# Shaping an antibody interface against a Paenibacillus O-glycosyl hydrolase

Target sequence: MKRKQFVNFNTMSDASIQWNSINCAFTGTKNVKFRYALDKDTRYLDVYVNGEKVMSDAPFEATGSWGTWGETTVQLPFKSEVNTLKVVTTGTEGPNIDKITVSAQ

Starting antibody Fv: VH: QVQLVQSGAEVKKPGASVKVSCKASGYNITKYPMNWMRQAPGQGLEWMGWIHYPMVKSKYADKFQGRVTFTLDTSISTAYMELSRLRSDDTAVYYCARIERSTGFSFAYWGQGTLVTVSS VL: DVVMTQSPLSLPVTLGQPASISCRSSQSLVDSSGNNWLHWYLQKPGQSPQLLIYKASNRASGVPDRFSGSGSGTDFTLKISRVEAEDVGVYYCMQRLHLPYTFGQGTKLEIK

A model of the two together, with the target as the first chain:
């Protein structure tokens, strides 16, 4: 499932984005590619799949400006059929996330 | 509870390598990055970097880039730090540490430390 | 790199008296929402560091209320209202906002 959404984390503590309705044919680890912009410094997100934390402090490296888009890929466990994915800032600032792309590993 | 237990002290000669282990218990080592610090005798603490298993990434402080490697063996819940081409100024206590969200993503859990002595 | 400068480096204190440790950073540690990414650790003799204060002013679990942290931006202070014998050790401030993460030089607290 692909979902386009732009969210600015710059001014919110513990801000989150949740993708509902990520549909997978089979249970297993998937590649999740985040397209994002981040001006400076590495920022970190906690990652939840189906309500459970699966990753803490996932690093998002600076892309150089808020107008420069980069990508990072995270390997996450999904179950067959419908899944939720939530990312939560680990402070008051996070990357601006444009979209995710979920693909088979 | 969360515990980090490190391998024992080592004595090495200049030019050798050392591999320090950090065995984690009380949590799933693959869900959190493992951070590494060191402390030379009579000196302060110095961050060396981290390894993040699910992201298949490591970050090394520039000072150690090219000489340090972090690895993880998930089957035995153990992280490793290997430092090569040792010099006398690498004599230090080496620590592994884990972040904790409930304490503002500070290093809430530390290993007991591993003394590495580099002498000719 | 963000330079963290502690003062004093040596702090002899009479038992039961207050103590104060300053930490100054070369760059702001406050984010856009007003949070300060400054932590304080105590390393007791022969032990690994232990967390005392996180995000400038929050006490970690199990830390006595005689410890308090304050400050914002570049200037931070750790205070001990009444020093006890168990407080002996080296105190470090640490920033986790800018890579590489950096520590202060340490302040050695001793009972005189």
């Amino acid at each position: 499932m692909k979902r386009k959404q732009f969210v600015n984390f710059n001014t919110m503590s513990d801000a989150s984005i949740q993708w509902n309705s990520i549909n997978c044919a089979f249970t297993g680890t998937k590649n999740v590619k985040f397209r994002y912009a981040l001006d400076k410094d590495t920022r970190y997100l906690d990652v939840y799949v189906n309500g459970e934390k699966v990753m803490s402090d996932a690093p998002f490296e600076a892309t150089g400006s808020w107008g420069t888009w980069g990508e990072t890929t995270v390997q996450l466990p999904f179950k067959s059929e419908v899944n939720t994915l939530k990312v939560v800032t680990t402070g008051t600032e996070g990357p601006n996330i444009d979209k995710i792309t979920v693909s088979a590993q | 509870q969360v515990q980090l237990v490190q391998s024992g002290a080592e004595v090495k000669k200049p030019g050798a390598s050392v591999k320090v282990s950090c065995k984690a218990s009380g949590y799933n080592i693959t869900k959190y990055p493992m951070n590494w610090m060191r402390q030379a005798p009579g000196q302060g603490l110095e961050w060396m970097g981290w390894i993040h298993y699910p992201m298949v990434k490591s970050k090394y402080a520039d000072k150690f880039q090219g000489r340090v490697t972090f690895t993880l063996d998930t089957s035995i819940s153990t992280a490793y730090m290997e430092l090569s081409r040792l010099r006398s100024d690498d004599t230090a206590v080496y620590y592994c540490a884990r972040i904790e969200r409930s304490t503002g993503f500070s290093f809430a859990y530390w290993g007991q430390g591993t003394l590495v002595t580099v002498s000719s | 790199d963000v330079v963290m400068t502690q003062s004093p480096l040596s702090l002899p204190v009479t038992l039961g008296q207050p103590a104060s440790i300053s930490c100054r950073s070369s760059q702001s540690l406050v984010d856009s929402s007003g949070n300060n990414w400054l932590h304080w650790y105590l390393q007791k003799p022969g032990q690994s560091p232990q967390l005392l204060i996180y995000k400038a002013s929050n006490r970690a679990s199990g830390v006595p209320d005689r410890f308090s942290g304050s400050g914002s931006g570049t200037d931070f202070t750790l205070k001990i209202s009444r020093v006890e014998a168990e407080d002996v050790g080296v105190y470090y401030c640490m920033q986790r906002l800018h890579l590489p993460y950096t520590f202060g030089q340490g302040t050695k607290l001793e009972i005189k």

The target is an O-glycosyl hydrolase from Paenibacillus, possibly a single domain of it. All structures and binding outcomes here are computed, and none has experimental support. Numbering is sequential along each chain; antibody residues are marked heavy or light, and all others belong to the target.

The site centres on the stretch from Lys53 to Pro59, which the first two heavy-chain loops cover. The third heavy loop reaches Asp46 and Thr90, while the light chain meets Asp41, Tyr44 and Asp57. Each variant is built on and compared with the working design, the best so far, which is initially the starting antibody.

## Contacts across the heavy and light loops

Should the antibody carry heavy Y32L, heavy K57Q and light R96Y, its predicted affinity falls. Originally, heavy Tyr32 rests against Ser56, heavy Lys57 hydrogen-bonds to Thr72, and light Arg96 forms a salt bridge with Asp57. Removing positive charge near an acidic surface may hurt, but the variant has no reliable structure to confirm this.

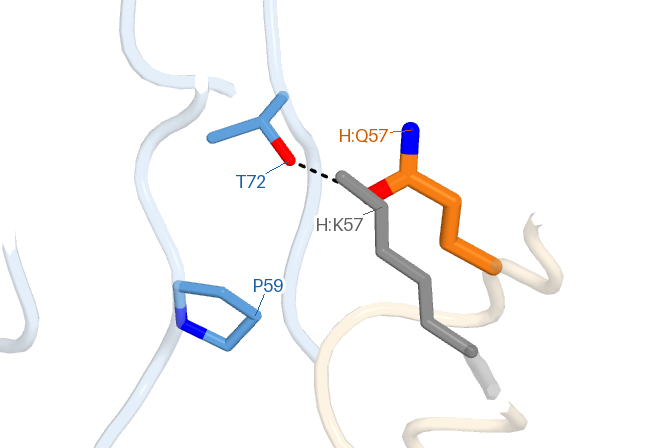
Heavy K57Q near Pro59 and Thr72, with the old side chain gray, the new one orange and target residues blue. These views use one predicted model apiece and draw its polar contacts as dashes; the text follows the consensus of the predictions, so the two can differ.

For heavy P33S, P54L and F105I, the computed change in binding is a decrease. Heavy Pro33 and Pro54 lie against Asp57 and Met55 respectively, and heavy Phe105 against Asp46 and Thr90. The new contacts are uncertain, so no single mutation can be blamed.

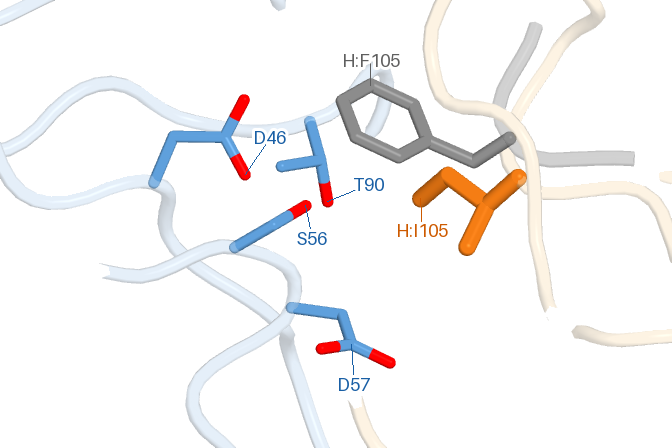
Heavy F105I beside target Asp46, Asp57 and Thr90.

Heavy F105H with light S32Y and H98Y is predicted to disfavor binding. Besides altering the packing at Thr90, this variant replaces light Ser32, which hydrogen-bonds to Glu93 and the Asn10 backbone, and light His98, which bonds to Asp41. Tyrosines may be too bulky to reproduce those bonds, although their placement is unresolved.

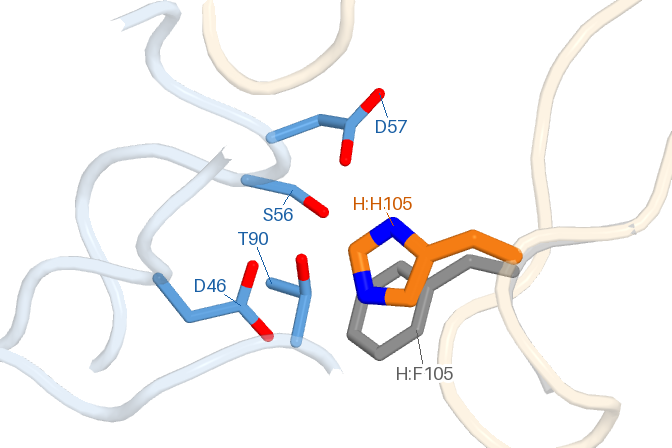
Heavy F105H, overlaid on the earlier pose, near target Asp46 and Thr90.

The variant with heavy I99S, light S33L and light R96Q is expected to bind less tightly than the working design. Heavy Ile99 and light Arg96 both engage Asp57, and light Ser33 bonds to the Thr11 backbone. No dependable complex emerges, but weaker support around Asp57 is a plausible cause.

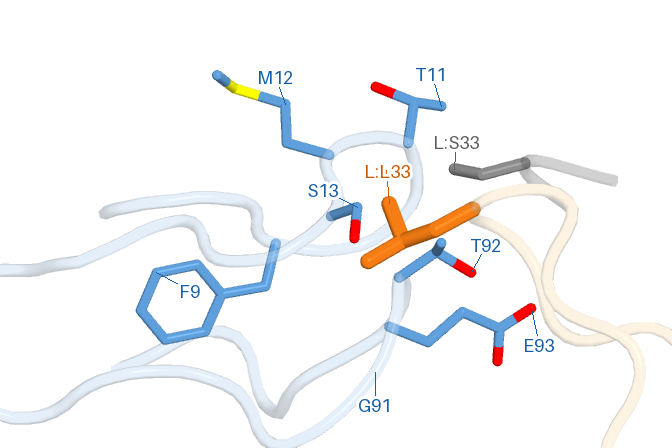
Light S33L, overlaid on the earlier pose, near target Thr11, Thr92 and Glu93.

Light L97A and Y101N together read as a loss in predicted affinity. Light Leu97 only grazes Asp41 and Arg43, whereas light Tyr101 hydrogen-bonds to Tyr44. The shorter asparagine may fail to span that distance, an inference drawn from the starting structure alone.

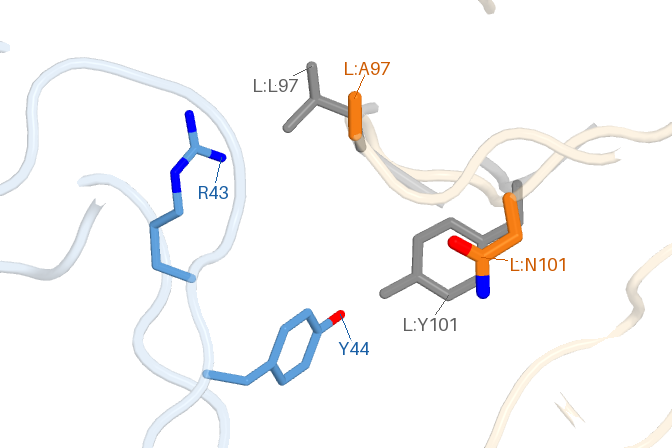
Light L97A and Y101N, overlaid on the earlier pose, near target Arg43 and Tyr44.

If the antibody takes heavy K31E, H52Q and Y53H, its modelled affinity drops. Heavy Lys31 bonds to the Lys53 backbone, and heavy His52 fits against Met55, Ala58 and Pro59; heavy Tyr53 has no lasting contact. Glutamine may lack the flat face that this nonpolar patch suits, though the variant cannot be placed reliably.

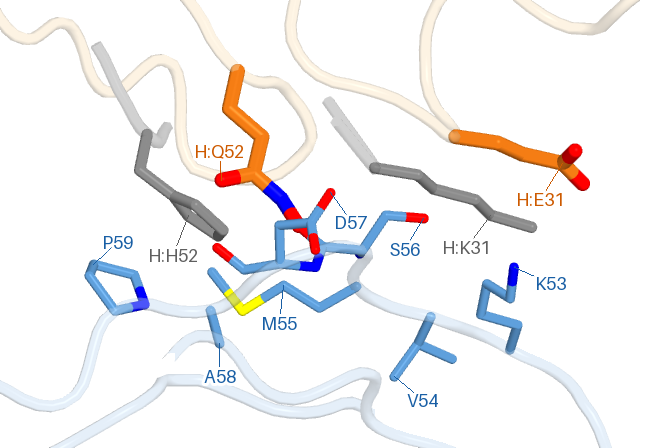
Heavy H52Q and K31E along target Lys53 to Pro59.

With heavy Y32I, heavy F105Y and light Y101M, computed binding decreases. The original rings meet Ser56, the Asp46 and Thr90 surface, and Tyr44 respectively. Methionine lacks the hydroxyl of light Tyr101, which may cost the bond to Tyr44, but the bound arrangement is uncertain. The starting antibody remains the working design.

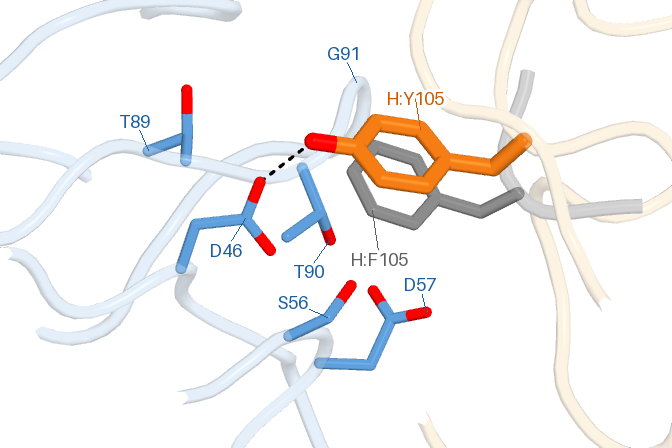
Heavy F105Y near target Asp46, Asp57 and Thr90.

## The Met55 patch and the Tyr44 surface

Heavy H52Y with F105L is predicted to favor binding strongly, and this variant becomes the working design. Heavy Tyr52 keeps the histidine's packing against Met55 and Pro59 and its bond to the Ser56 backbone, though not that to Asp57. Heavy Leu105 lies against Tyr44 and Asp57, whereas phenylalanine meets Asp46 and Thr90.

The antibody also shifts on the target. Heavy Pro54 gains a backbone hydrogen bond with Gln75, heavy Val56 reaches Thr73, and heavy Lys59 pairs with Glu61. In exchange, heavy Pro33 leaves Asp57, heavy Met55 leaves Val74, and heavy Lys57 releases Thr72. The gain may come from this reseating, and neither mutation can be credited alone.

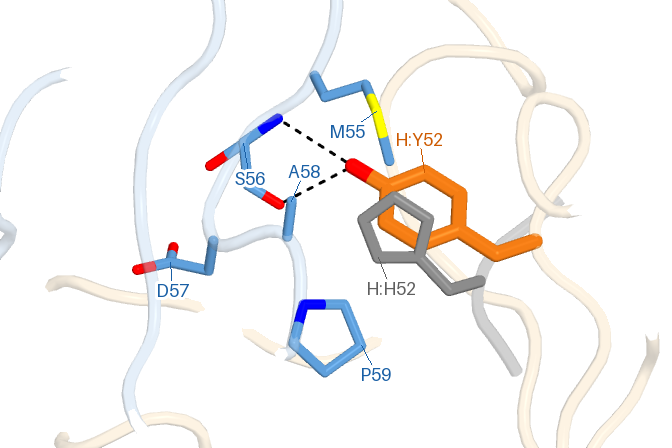
Heavy H52Y beside target Met55, Ser56 and Pro59.

The variant with heavy R101H, heavy L105F and light S32Y is expected to bind far less tightly. In the shifted arrangement, heavy Arg101 forms salt bridges with Asp46 and Asp57, and light Ser32 hydrogen-bonds to Asp41 and Arg43. Histidine, shorter and mostly neutral, probably cannot replace the arginine, and restoring phenylalanine may disturb the fit at Tyr44. No trustworthy structure separates these possibilities.

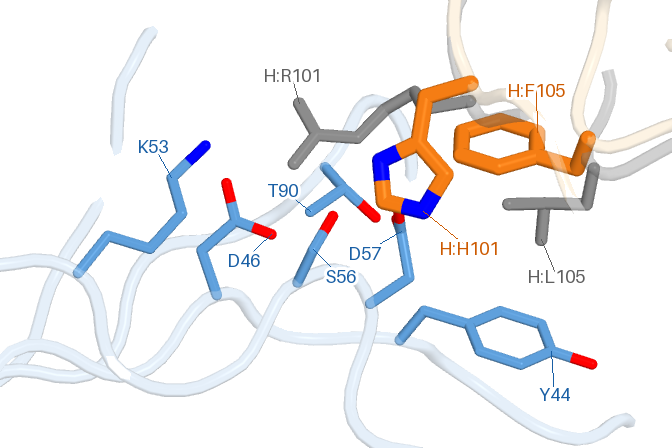
Heavy R101H and L105F, overlaid on the earlier pose, near target Tyr44, Asp46 and Asp57.

Heavy K31V, P54T and V56I read as a gain in predicted affinity and are carried forward. Heavy Val31 trades the lysine's bond to the Lys53 backbone for packing along Lys53, Val54 and Met55, and keeps its backbone bond with Ser56. Heavy Thr54 preserves the proline's contacts, while heavy Ile56 retains Gln75 but leaves Thr73. A compact, uncharged residue may suit the surface beside Lys53, even though heavy Arg101 loses its salt bridge to Asp57.

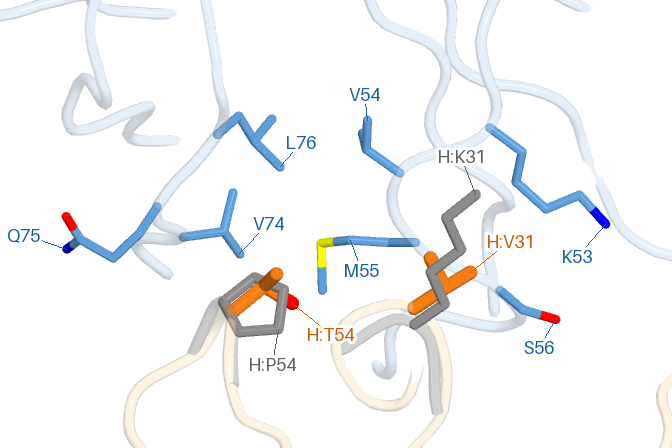
Heavy K31V and P54T near target Lys53, Val54, Met55 and Gln75.

Should the antibody carry heavy V31M, heavy L105H and light L97H, its predicted affinity falls. Heavy Met31 loses valine's contact with Met55, light His97 still meets Asp41, and light Ser32 releases Arg43. Heavy His105 keeps leucine's packing and adds hydrogen bonds to Asp57 and Thr90. Such bonds may not repay the cost of stripping water from polar groups.

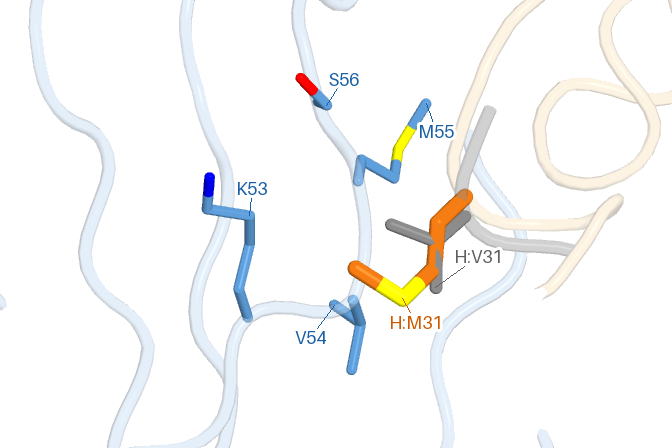
Heavy V31M along target Lys53 to Ser56.

## The acidic patch and the interface margins

For heavy P33A, heavy R101Y and light N35I, the computed change in binding is a decrease. Heavy Tyr101 still lies against Asp57 and Thr90 but lacks arginine's salt bridge to Asp46 and bond to the Thr89 backbone. These losses are the likeliest cause, since the other mutated positions have at most glancing contacts.

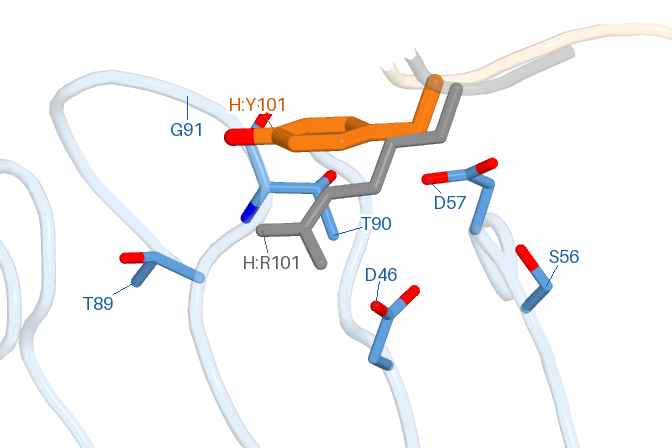
Heavy R101Y near target Asp46, Asp57, Thr89 and Thr90.

Heavy T30S, K59A and R101I are predicted to disfavor binding strongly. Heavy Thr30 only brushes Val54, but heavy Lys59 and Arg101 pair with Glu61 and Asp46. Although the variant's position is unresolved, neither alanine nor isoleucine can form a salt bridge, which may explain the size of the loss.

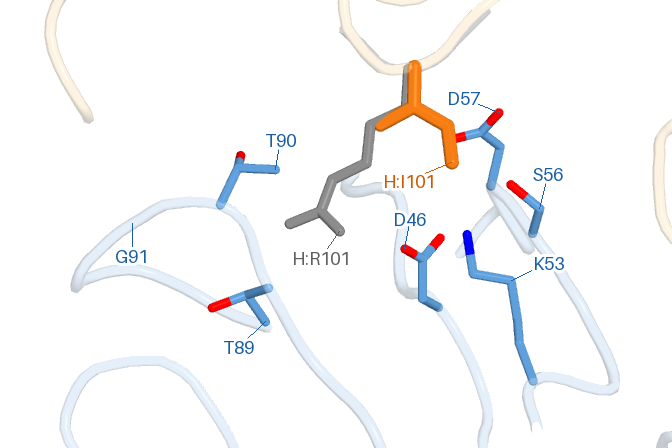
Heavy R101I near target Asp46, Asp57 and Thr90.

The heavy T30L and P33N variant is expected to bind less tightly than the working design. Heavy Leu30, like threonine, scarcely reaches Val54, and heavy Asn33 gives up a faint contact with Ser56. Heavy Met55 even regains Val74, so the contacts do not explain the decline.

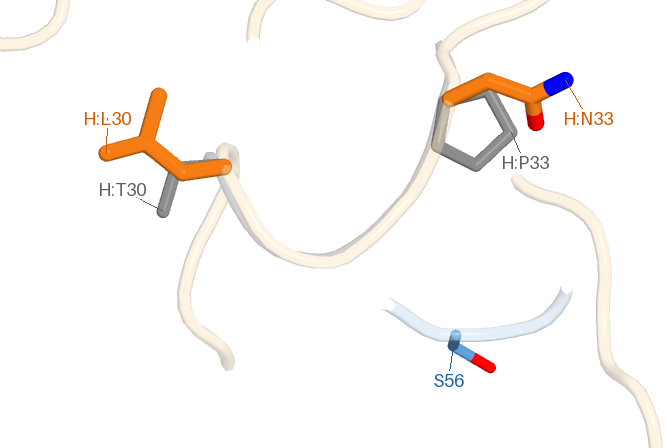
Heavy T30L and P33N with target Ser56.

Heavy R101K, heavy L105M and light S33T read as a loss in predicted affinity. Heavy Lys101 keeps the Asp46 salt bridge but loses Asp57 and the Thr89 backbone, while heavy Met105 packs as leucine does. Light Thr33 gains contacts from Gly91 to Glu93, light His98 bonds to Asp41, and light Ser32 switches from Arg43 to Glu93. Charge alone may be a poor substitute for arginine's broad guanidinium group.

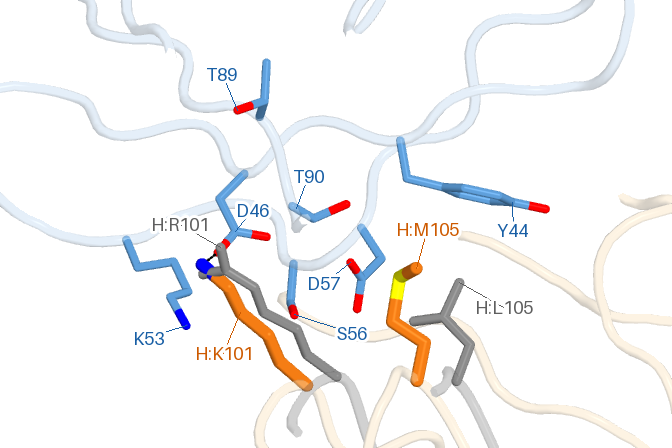
Heavy R101K and L105M near target Tyr44, Asp46 and Asp57.

Should the antibody carry heavy P33S, light R96N and light L99S, its predicted affinity rises, and these mutations are retained. None of the new residues touches the target steadily; the bond from light Arg96 to Tyr44 disappears, and heavy Val31 leaves Lys53. However, light Trp37 now rests against Tyr44, and heavy Arg101 recovers its Asp57 salt bridge. The benefit appears indirect, perhaps because smaller side chains let their neighbours settle.

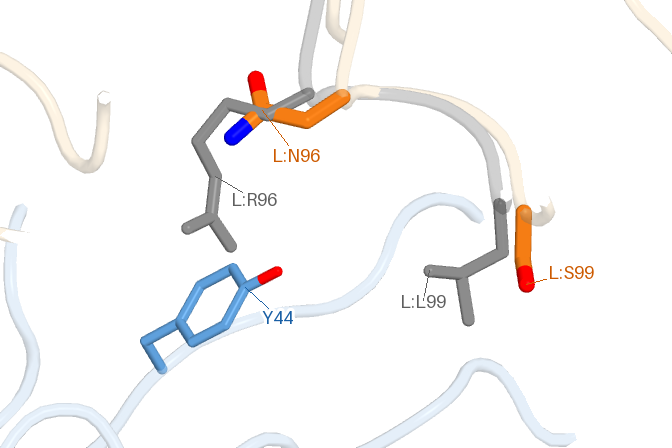
Light R96N and L99S with target Tyr44.

## The interface as a whole

This last variant is the best overall, with predicted binding far above that of the starting antibody. It carries heavy K31V, P33S, H52Y, P54T, V56I and F105L, with light R96N and L99S.

Final design: VH: QVQLVQSGAEVKKPGASVKVSCKASGYNITVYSMNWMRQAPGQGLEWMGWIYYTMIKSKYADKFQGRVTFTLDTSISTAYMELSRLRSDDTAVYYCARIERSTGLSFAYWGQGTLVTVSS VL: DVVMTQSPLSLPVTLGQPASISCRSSQSLVDSSGNNWLHWYLQKPGQSPQLLIYKASNRASGVPDRFSGSGSGTDFTLKISRVEAEDVGVYYCMQNLHSPYTFGQGTKLEIK

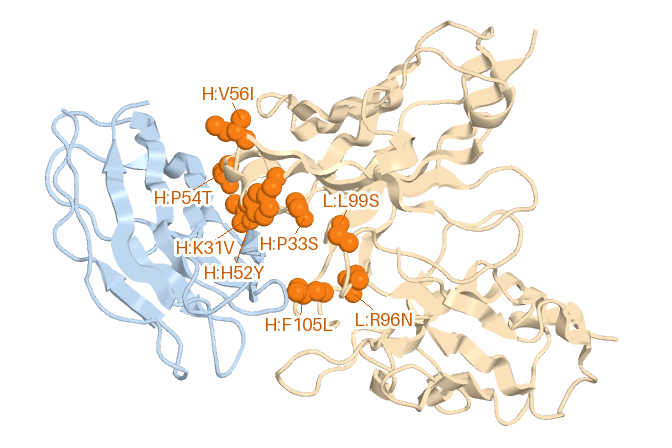
The final complex, with the target pale blue, the antibody pale orange and side chains that differ from the start as orange spheres.

The predictions favor close packing along Val54 to Pro59, with a compact nonpolar residue at heavy 31, tyrosine at heavy 52, and support from heavy Tyr32, Trp50 and Met55. Backbone bonds from heavy 31 to Ser56 and from heavy 54 to Gln75 flank this patch and survive side-chain changes. At Tyr44, the favored arrangement has leucine at heavy 105, introduced together with heavy Tyr52, and packing from light Trp37.

The acidic residues are best met by arginine at heavy 101, facing Asp46 and Asp57, and by lysines at heavy 57 and 59, facing Glu61. A small polar residue at light 32 suits Asp41 and Arg43.

The predictions discourage replacing heavy Arg101, even with lysine, removing the charge at heavy 59, placing tyrosine at light 32, or exchanging light Tyr101. Because every variant combines mutations, these preferences depend on context: heavy P33S and replacement of light Arg96 each occur in both losses and a gain. Overall, the models favor snug packing and well-placed charges over simply adding hydrogen bonds.